The target here is the 3'-phosphoesterase domain of a bacterial DNA ligase D, a protein family that takes part in repairing broken DNA. The binder is a 70-residue minibinder. Everything said below about structure and binding comes from computer prediction; nothing has been measured in a lab.

Target sequence: MSIAPRIIFYDIIFIVNKIFVVHEHHASHLHWDLRLEENGVLISFALPKEPPLEHGKRNLAIKVEDHPLSYANFEGIIPEGHYGAGTVKIWDNGTYRTIKKDNSKYILNFNGEKMDGEYTLLKFDKAGENHWLFFKNK

Starting design: QNAPAGIFSYAPDGRPKTVEEMEEHLKSLKIMREYFEENEDGEIEESVEYFIEVAEEEIEDKKEYIKENQ

The two are predicted to dock like this:
């Protein structure tokens, strides 16, 4: 039995997407900042390496200060003597949706130029509240 | 001016950390390093080593900043 085209169309229209950006930050110590739209802000994580693009690789993520949503479009030079001094470039951006979320785990589907597909952000609770692991699933 | 911007120099709410708070975070990273050494995850261990070095340098910079501004 086939479903009428109009019913299939209705099933497709419910898409919930949030913005993400990954900034490449050329500061005194090179790092990447993963920023996710959540509750009207960019919740933010510092990464020592580029987000992994292959499954089986894991990165450290350190929870850092939330940023305003408007920061998602920022590129430029932050002058010496200010918080975050250095050159900021967009490494990747796009949208994501939450597949699963609880206090210790996010399973997210990214739709960016580089990051595409399902990732896990997993709290590492043996060493403090700010430590997470970030990796691509499958 | 503030100390150089750093990953470990500010709390998630944007407040500047004390040297003691930064040293506590470094201790936490070293615990994390030990865990991944025992579990043989070389890639995550390398990432943790890098951030330990960053944290150590940021702590030293903060101490020098405080000393120079006494």
């Amino acid at each position: 039995m086939s479903i009428a085209p109009r019913i299939i169309f209705y099933d497709i229209i419910f898409i919930v997407n949030k913005i993400f950006v990954v900034h490449e930050h050329h500061a005194s110590h090179l790092h990447w900042d993963l920023r996710l739209e959540e509750n009207g802000v960019l919740i933010s994580f510092a990464l020592p390496k580029e987000p992994p693009l292959e499954h089986g690789k894991r990165n450290l993520a350190i929870k850092v200060e939330d940023h305003p949503l408007s920061y998602a479009n920022f590129e430029g030079i932050i002058p010496e003597g200010h918080y975050g001094a250095g050159t900021v470039k967009i490494w990747d951006n796009g949208t994501y949706r939450t597949i699963k979320k609880d206090n210790s785990k996010y399973i997210l589907n990214f739709n960016g130029e580089k990051m595409d597909g399902e990732y896990t952000l997993l709290k590492f609770d043996k060493a403090g509240e700010n430590h997470w692991l970030f990796f691509k699933n499958k | 001016q503030n100390a150089p911007a750093g990953i470990f120099s500010y709390a998630p709410d944007g407040r500047p950390k004390t040297v003691e708070e930064m040293e506590e975070h470094l201790k936490s990273l070293k615990i994390m390093r030990e865990y991944f050494e025992e579990n043989e995850d070389g890639e995550i261990e390398e990432s943790v080593e890098y951030f330990i070095e960053v944290a150590e340098e940021e702590i030293e910079d903060k101490k020098e900043y405080i000393k120079e501004n006494q």

The starting design meets the target with an N-terminal loop and two helices. In the loop, the binder's I7 rests against the target's H31 and A46, F8 against I62, and A5 and Y10 against Y83. The first helix sets M32, Y35 and F36 around the target's F124, with H25 and L29 at H131. The second helix places F51 in a greasy patch formed by the target's A46, L47, P48, L60 and I62. Around that patch lie many positive charges, including K49, K57 and R58, and the binder faces them with acids such as D41, E43 and E46.

The first mutant carries two edits, S28G and N39E. S28, on the first helix, hydrogen-bonds through its side chain to the backbone of the target's A127. N39, at the far end of the same helix, has no steady contact. Together the edits are predicted to improve binding, and the mutant becomes the working design. G28 gives up the hydrogen bond and keeps only slight contact with A127 and H131, while nearby I31 shifts from A127 to K126. E39 finds no steady partner, though its negative charge may suit this positively charged side of the target. The pair alone can't show which edit matters.

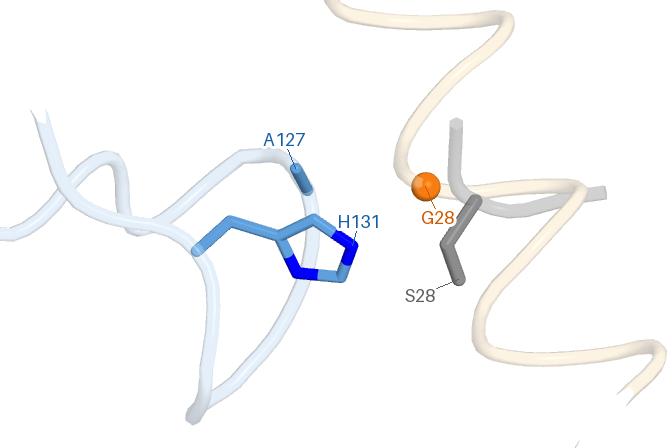
Close-up of S28G, with the old side chain in gray, the new residue in orange and the target's A127 and H131 in blue. Here and below, any dashes link polar atoms that lie close in one sampled model; the description keeps to bonds found in a majority of the models.

E46L changes a residue on the second helix whose side chain forms a salt bridge with the target's K49. It swaps a charged side chain for a greasy one. The edit is predicted to be neutral, so the working design stands. L46 makes no steady contact, and I44 loses its touch on L133. The salt bridge probably sits in a spot open enough to water that it adds little.

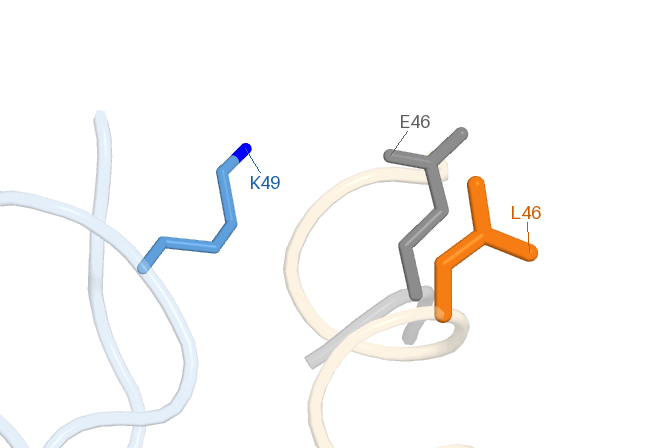
Close-up of E46L beside the target's K49.

The next mutant pairs A5Q with I7F, both in the N-terminal loop. A5 packs against the target's Y83, and I7 against H31 and A46. This mutant is expected to be a much weaker binder, and it is dropped. Q5 moves to H82 and hydrogen-bonds to the backbone of A85, while F7 still touches H31 and A46. Further along the loop, however, P12 loses both its packing on K63 and its backbone pairing with D66. The larger side chains may push the loop out of place, but the two edits can't be told apart.

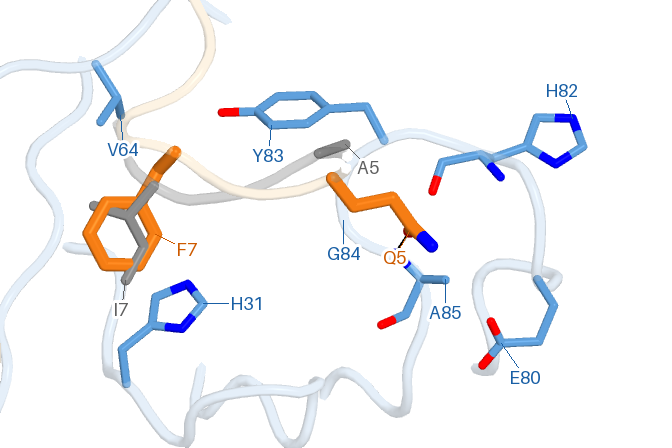
Close-up of A5Q and I7F near the target's H31, V64, E80, H82, Y83, G84 and A85.

L29Q replaces a greasy residue on the first helix, one that packs against the target's H131, with a polar one of similar length. The prediction is no real change, and the working design is kept. Q29 has only a passing contact with H131, so the leucine's packing there seems to contribute little.

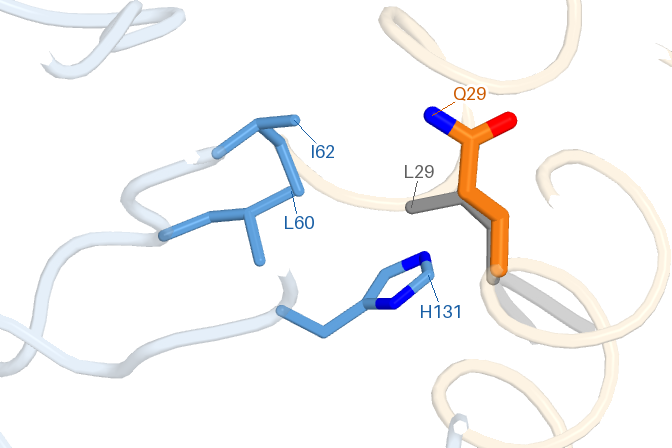
Close-up of L29Q with the target's L60, I62 and H131.

Another double mutant joins E39D to F51H. E39 still has no steady partner in the working design. F51 is buried against the target's H31, A46, L47, P48, L60 and I62. The pair is predicted to impair binding badly, and neither edit is carried forward. D39 does gain a salt bridge with R58, but H51 keeps only P48 and L60. A likely reason is that histidine is smaller and more polar than phenylalanine, a poor match for a greasy pocket, though E39D can't be cleared of blame here.

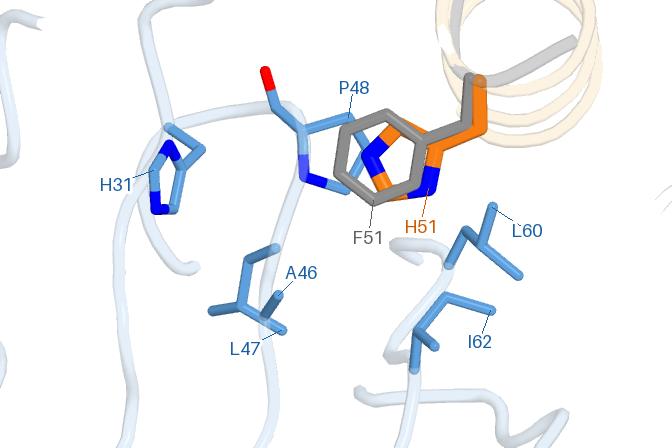
Close-up of F51H among the target's H31, A46, L47, P48, L60 and I62.

E43Q removes a negative charge at the start of the second helix, where E43 forms a salt bridge with the target's K49 and packs on K57. This edit is predicted to be neutral, and the working design stays as it was. Q43 still lies against both lysines, and its side chain adds a hydrogen bond to the backbone of R58. Those contacts may make up for the lost charge.

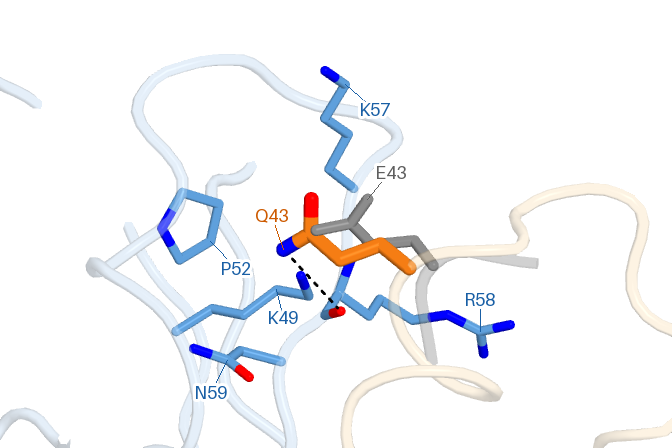
Close-up of E43Q with the target's K49, P52, K57, R58 and N59.

E46D shortens the acid that pairs with the target's K49 but keeps its charge. It is expected neither to help nor to hurt, so E46 remains. D46 holds the same salt bridge, which fits a conservative swap.

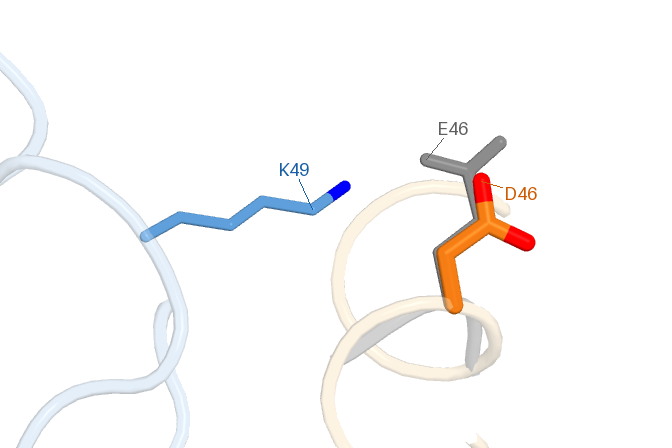
Close-up of E46D facing the target's K49.

E46R and E57A are tried together, both on the second helix. E46 has its salt bridge with K49, while E57 packs on the target's H29 and hydrogen-bonds to it. Losing both acids is predicted to leave binding about where it was, and the mutant is set aside. R46 has no steady contact, as expected for a positive charge near a lysine, and A57 is too small to do more than graze H29. Neither polar contact appears to be essential.

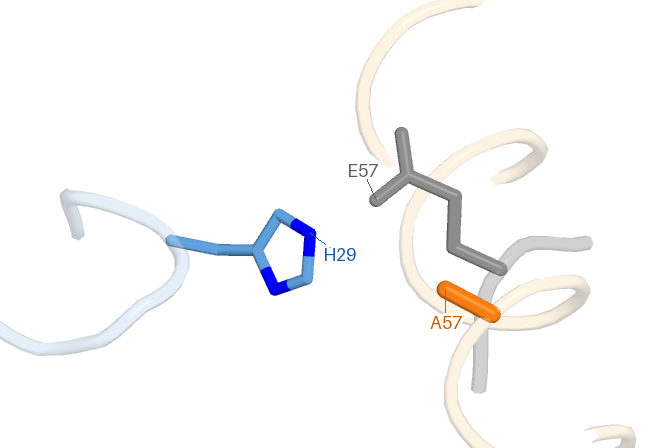
Close-up of E57A next to the target's H29.

G28S puts serine back at position 28 while keeping E39, which separates the two edits of the first mutant. In the working design, G28 lies close to the target's A127 and H131 with only slight contact. The reversal is predicted to destabilize the complex, and glycine stays. S28 doesn't recover its hydrogen bond to A127. H25 loses its backbone hydrogen bond to H131, and M32 its packing on A127. Glycine's lack of a side chain may let the helix sit more comfortably here, so S28G does seem to matter in its own right.

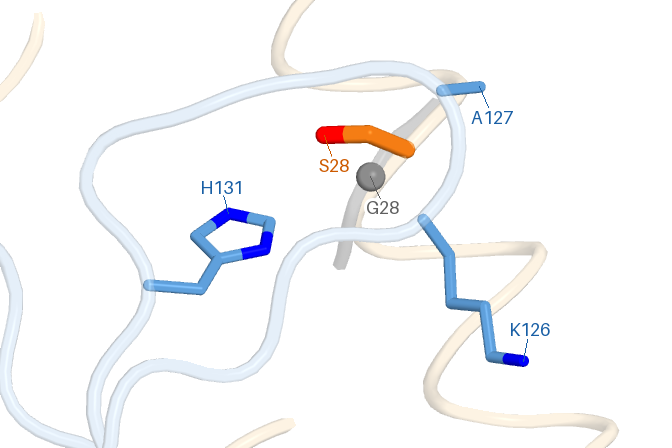
Close-up of G28S with the target's K126, A127 and H131.

D41E lengthens an acid in the turn between the helices. D41 bridges to the target's R58 in the starting design but has no steady contact in the working one. The longer acid is predicted to be neutral, and D41 is retained. E41 does reach R58 and forms a salt bridge, while I44 loses its contact with L133. That loss may offset the gain.

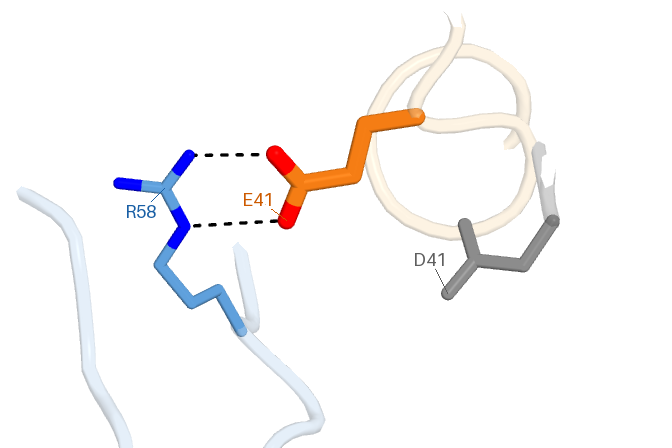
Close-up of D41E by the target's R58, with the old binder laid onto the new pose.

D41S and F51N come as a pair. The first removes the charge from the turn, and the second puts a small polar side chain where F51 fills the greasy patch. The mutant is expected to hurt binding severely, and the working design is unchanged. The model can't place either new residue reliably, so no contacts can be read from it. Asparagine's polarity is a plausible cause, but D41S may share in the loss.

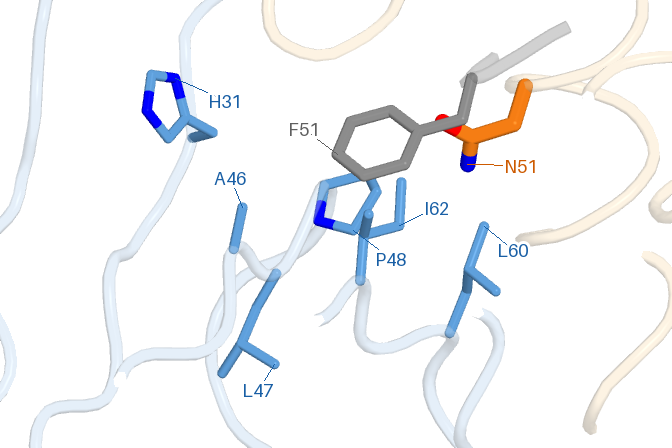
Close-up of F51N with the target's H31, A46, L47, P48, L60 and I62.

E57Q keeps the size of the side chain at position 57 but removes the charge. E57 packs on and hydrogen-bonds to the target's H29. The computed effect is negligible, and E57 is kept. Q57 still packs on H29 but loses the hydrogen bond, which again suggests that this contact is an optional one.

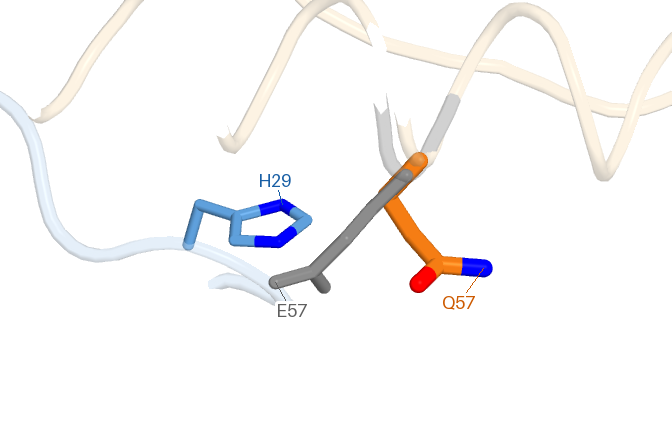
Close-up of E57Q against the target's H29.

S47N enlarges a small polar residue on the second helix that packs on the target's P48. It is predicted to make no meaningful difference, so S47 stays. N47 touches P48 and K49 and hydrogen-bonds to N59, but E46 loses its salt bridge with K49. The gain and the loss may roughly cancel.

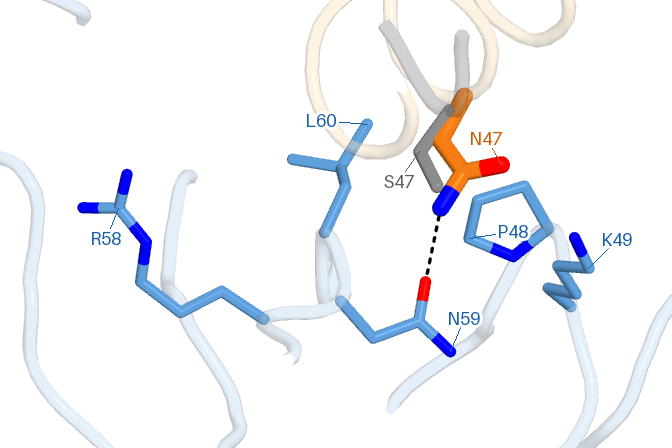
Close-up of S47N with the target's P48, K49, R58, N59 and L60.

P12Y and E43W bring in two large aromatic residues. P12, in the N-terminal loop, packs on the target's K63 and pairs with D66 through its backbone; E43 has its contacts with K49 and K57. The mutant is expected to bind about as well as the working design, which is therefore kept. Y12 packs on K63 and N130 but loses the pairing with D66, and W43 lies over K49, K57 and N59. More contact surface doesn't bring a predicted gain, and the contacts don't clearly say why.

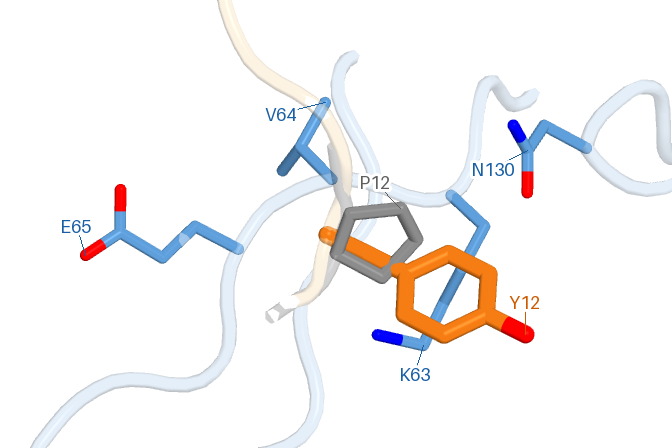
Close-up of P12Y with the target's K63, V64, E65 and N130.

E43Q returns, now together with F51V. Valine is greasy like phenylalanine, but much smaller. The combination is predicted to be strongly deleterious, and both edits are dropped. V51 still touches P48, L60 and I62 but no longer reaches H31, A46 or L47. Since E43Q alone is neutral, the loss points to F51V, and valine is probably too small to fill the pocket.

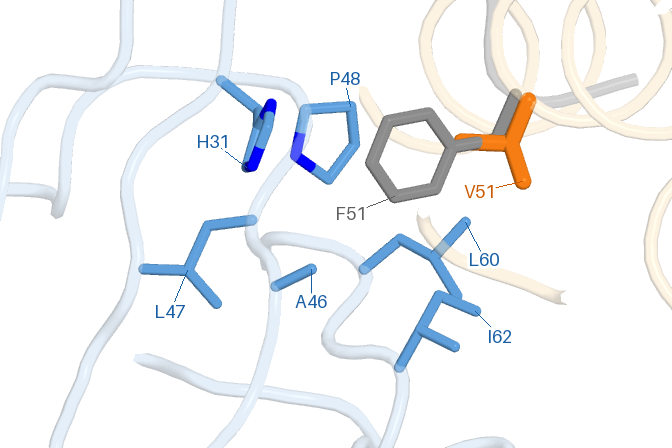
Close-up of F51V in the patch formed by the target's H31, A46, L47, P48, L60 and I62.

I44M swaps one greasy residue for another, longer and more flexible, on the second helix. I44 packs on the target's N59, L60 and L133. The edit is predicted to stabilize the complex, and M44 joins the working design. M44 lets go of L133 but packs on R58 along with N59 and L60. Its flexible chain may settle better over this mixed surface, though E46 loses its salt bridge with K49 in the same model.

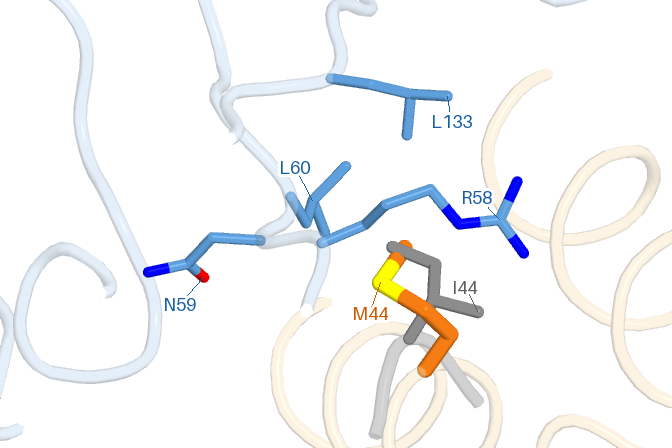
Close-up of I44M with the target's R58, N59, L60 and L133.

That mutant is the best of the series. It differs from the starting design by S28G, N39E and I44M, and is predicted to be a far stronger binder. In its model, E39 and D41 both form salt bridges with the target's R58.

Final design: QNAPAGIFSYAPDGRPKTVEEMEEHLKGLKIMREYFEEEEDGEMEESVEYFIEVAEEEIEDKKEYIKENQ

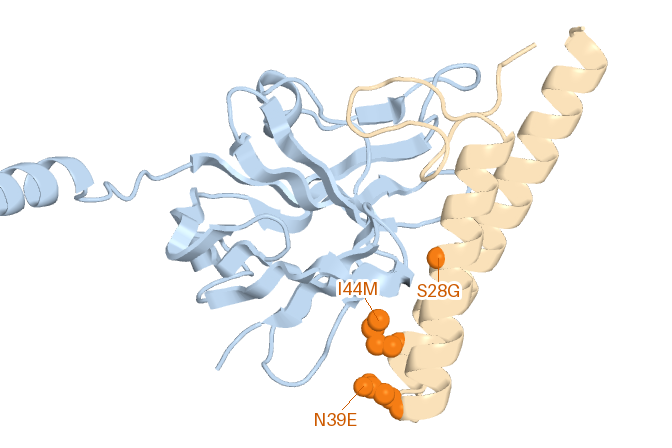
The whole final complex, with the target in pale blue, the binder in pale orange and the side chains that differ from the start shown as orange spheres.

What does this target want from a binder? Above all, the predictions favor a large, greasy aromatic side chain at position 51, set into the patch of A46, L47, P48, L60 and I62. Histidine, asparagine and valine all go with large predicted losses there, and the valine case is the clearest, because its partner edit is neutral alone. Position 44 favors a greasy residue, with flexible methionine ahead of isoleucine. Position 28, close to A127 and H131, favors glycine over serine, even though serine can form a hydrogen bond there.

The N-terminal loop is best left with small A5 and medium-sized I7, since enlarging both together is predicted to be costly, though which one does the harm is unknown. Acids at 39 and 41 suit the positive charge of R58, but the benefit of N39E was never tested alone, and lengthening D41 changes little. Positions 29, 43, 46, 47 and 57 tolerate the changes tried, so they offer room to adjust other properties. The things to avoid are polar or undersized residues at 51, and counting on an extra salt bridge or hydrogen bond at the rim to make up for a poorly filled core.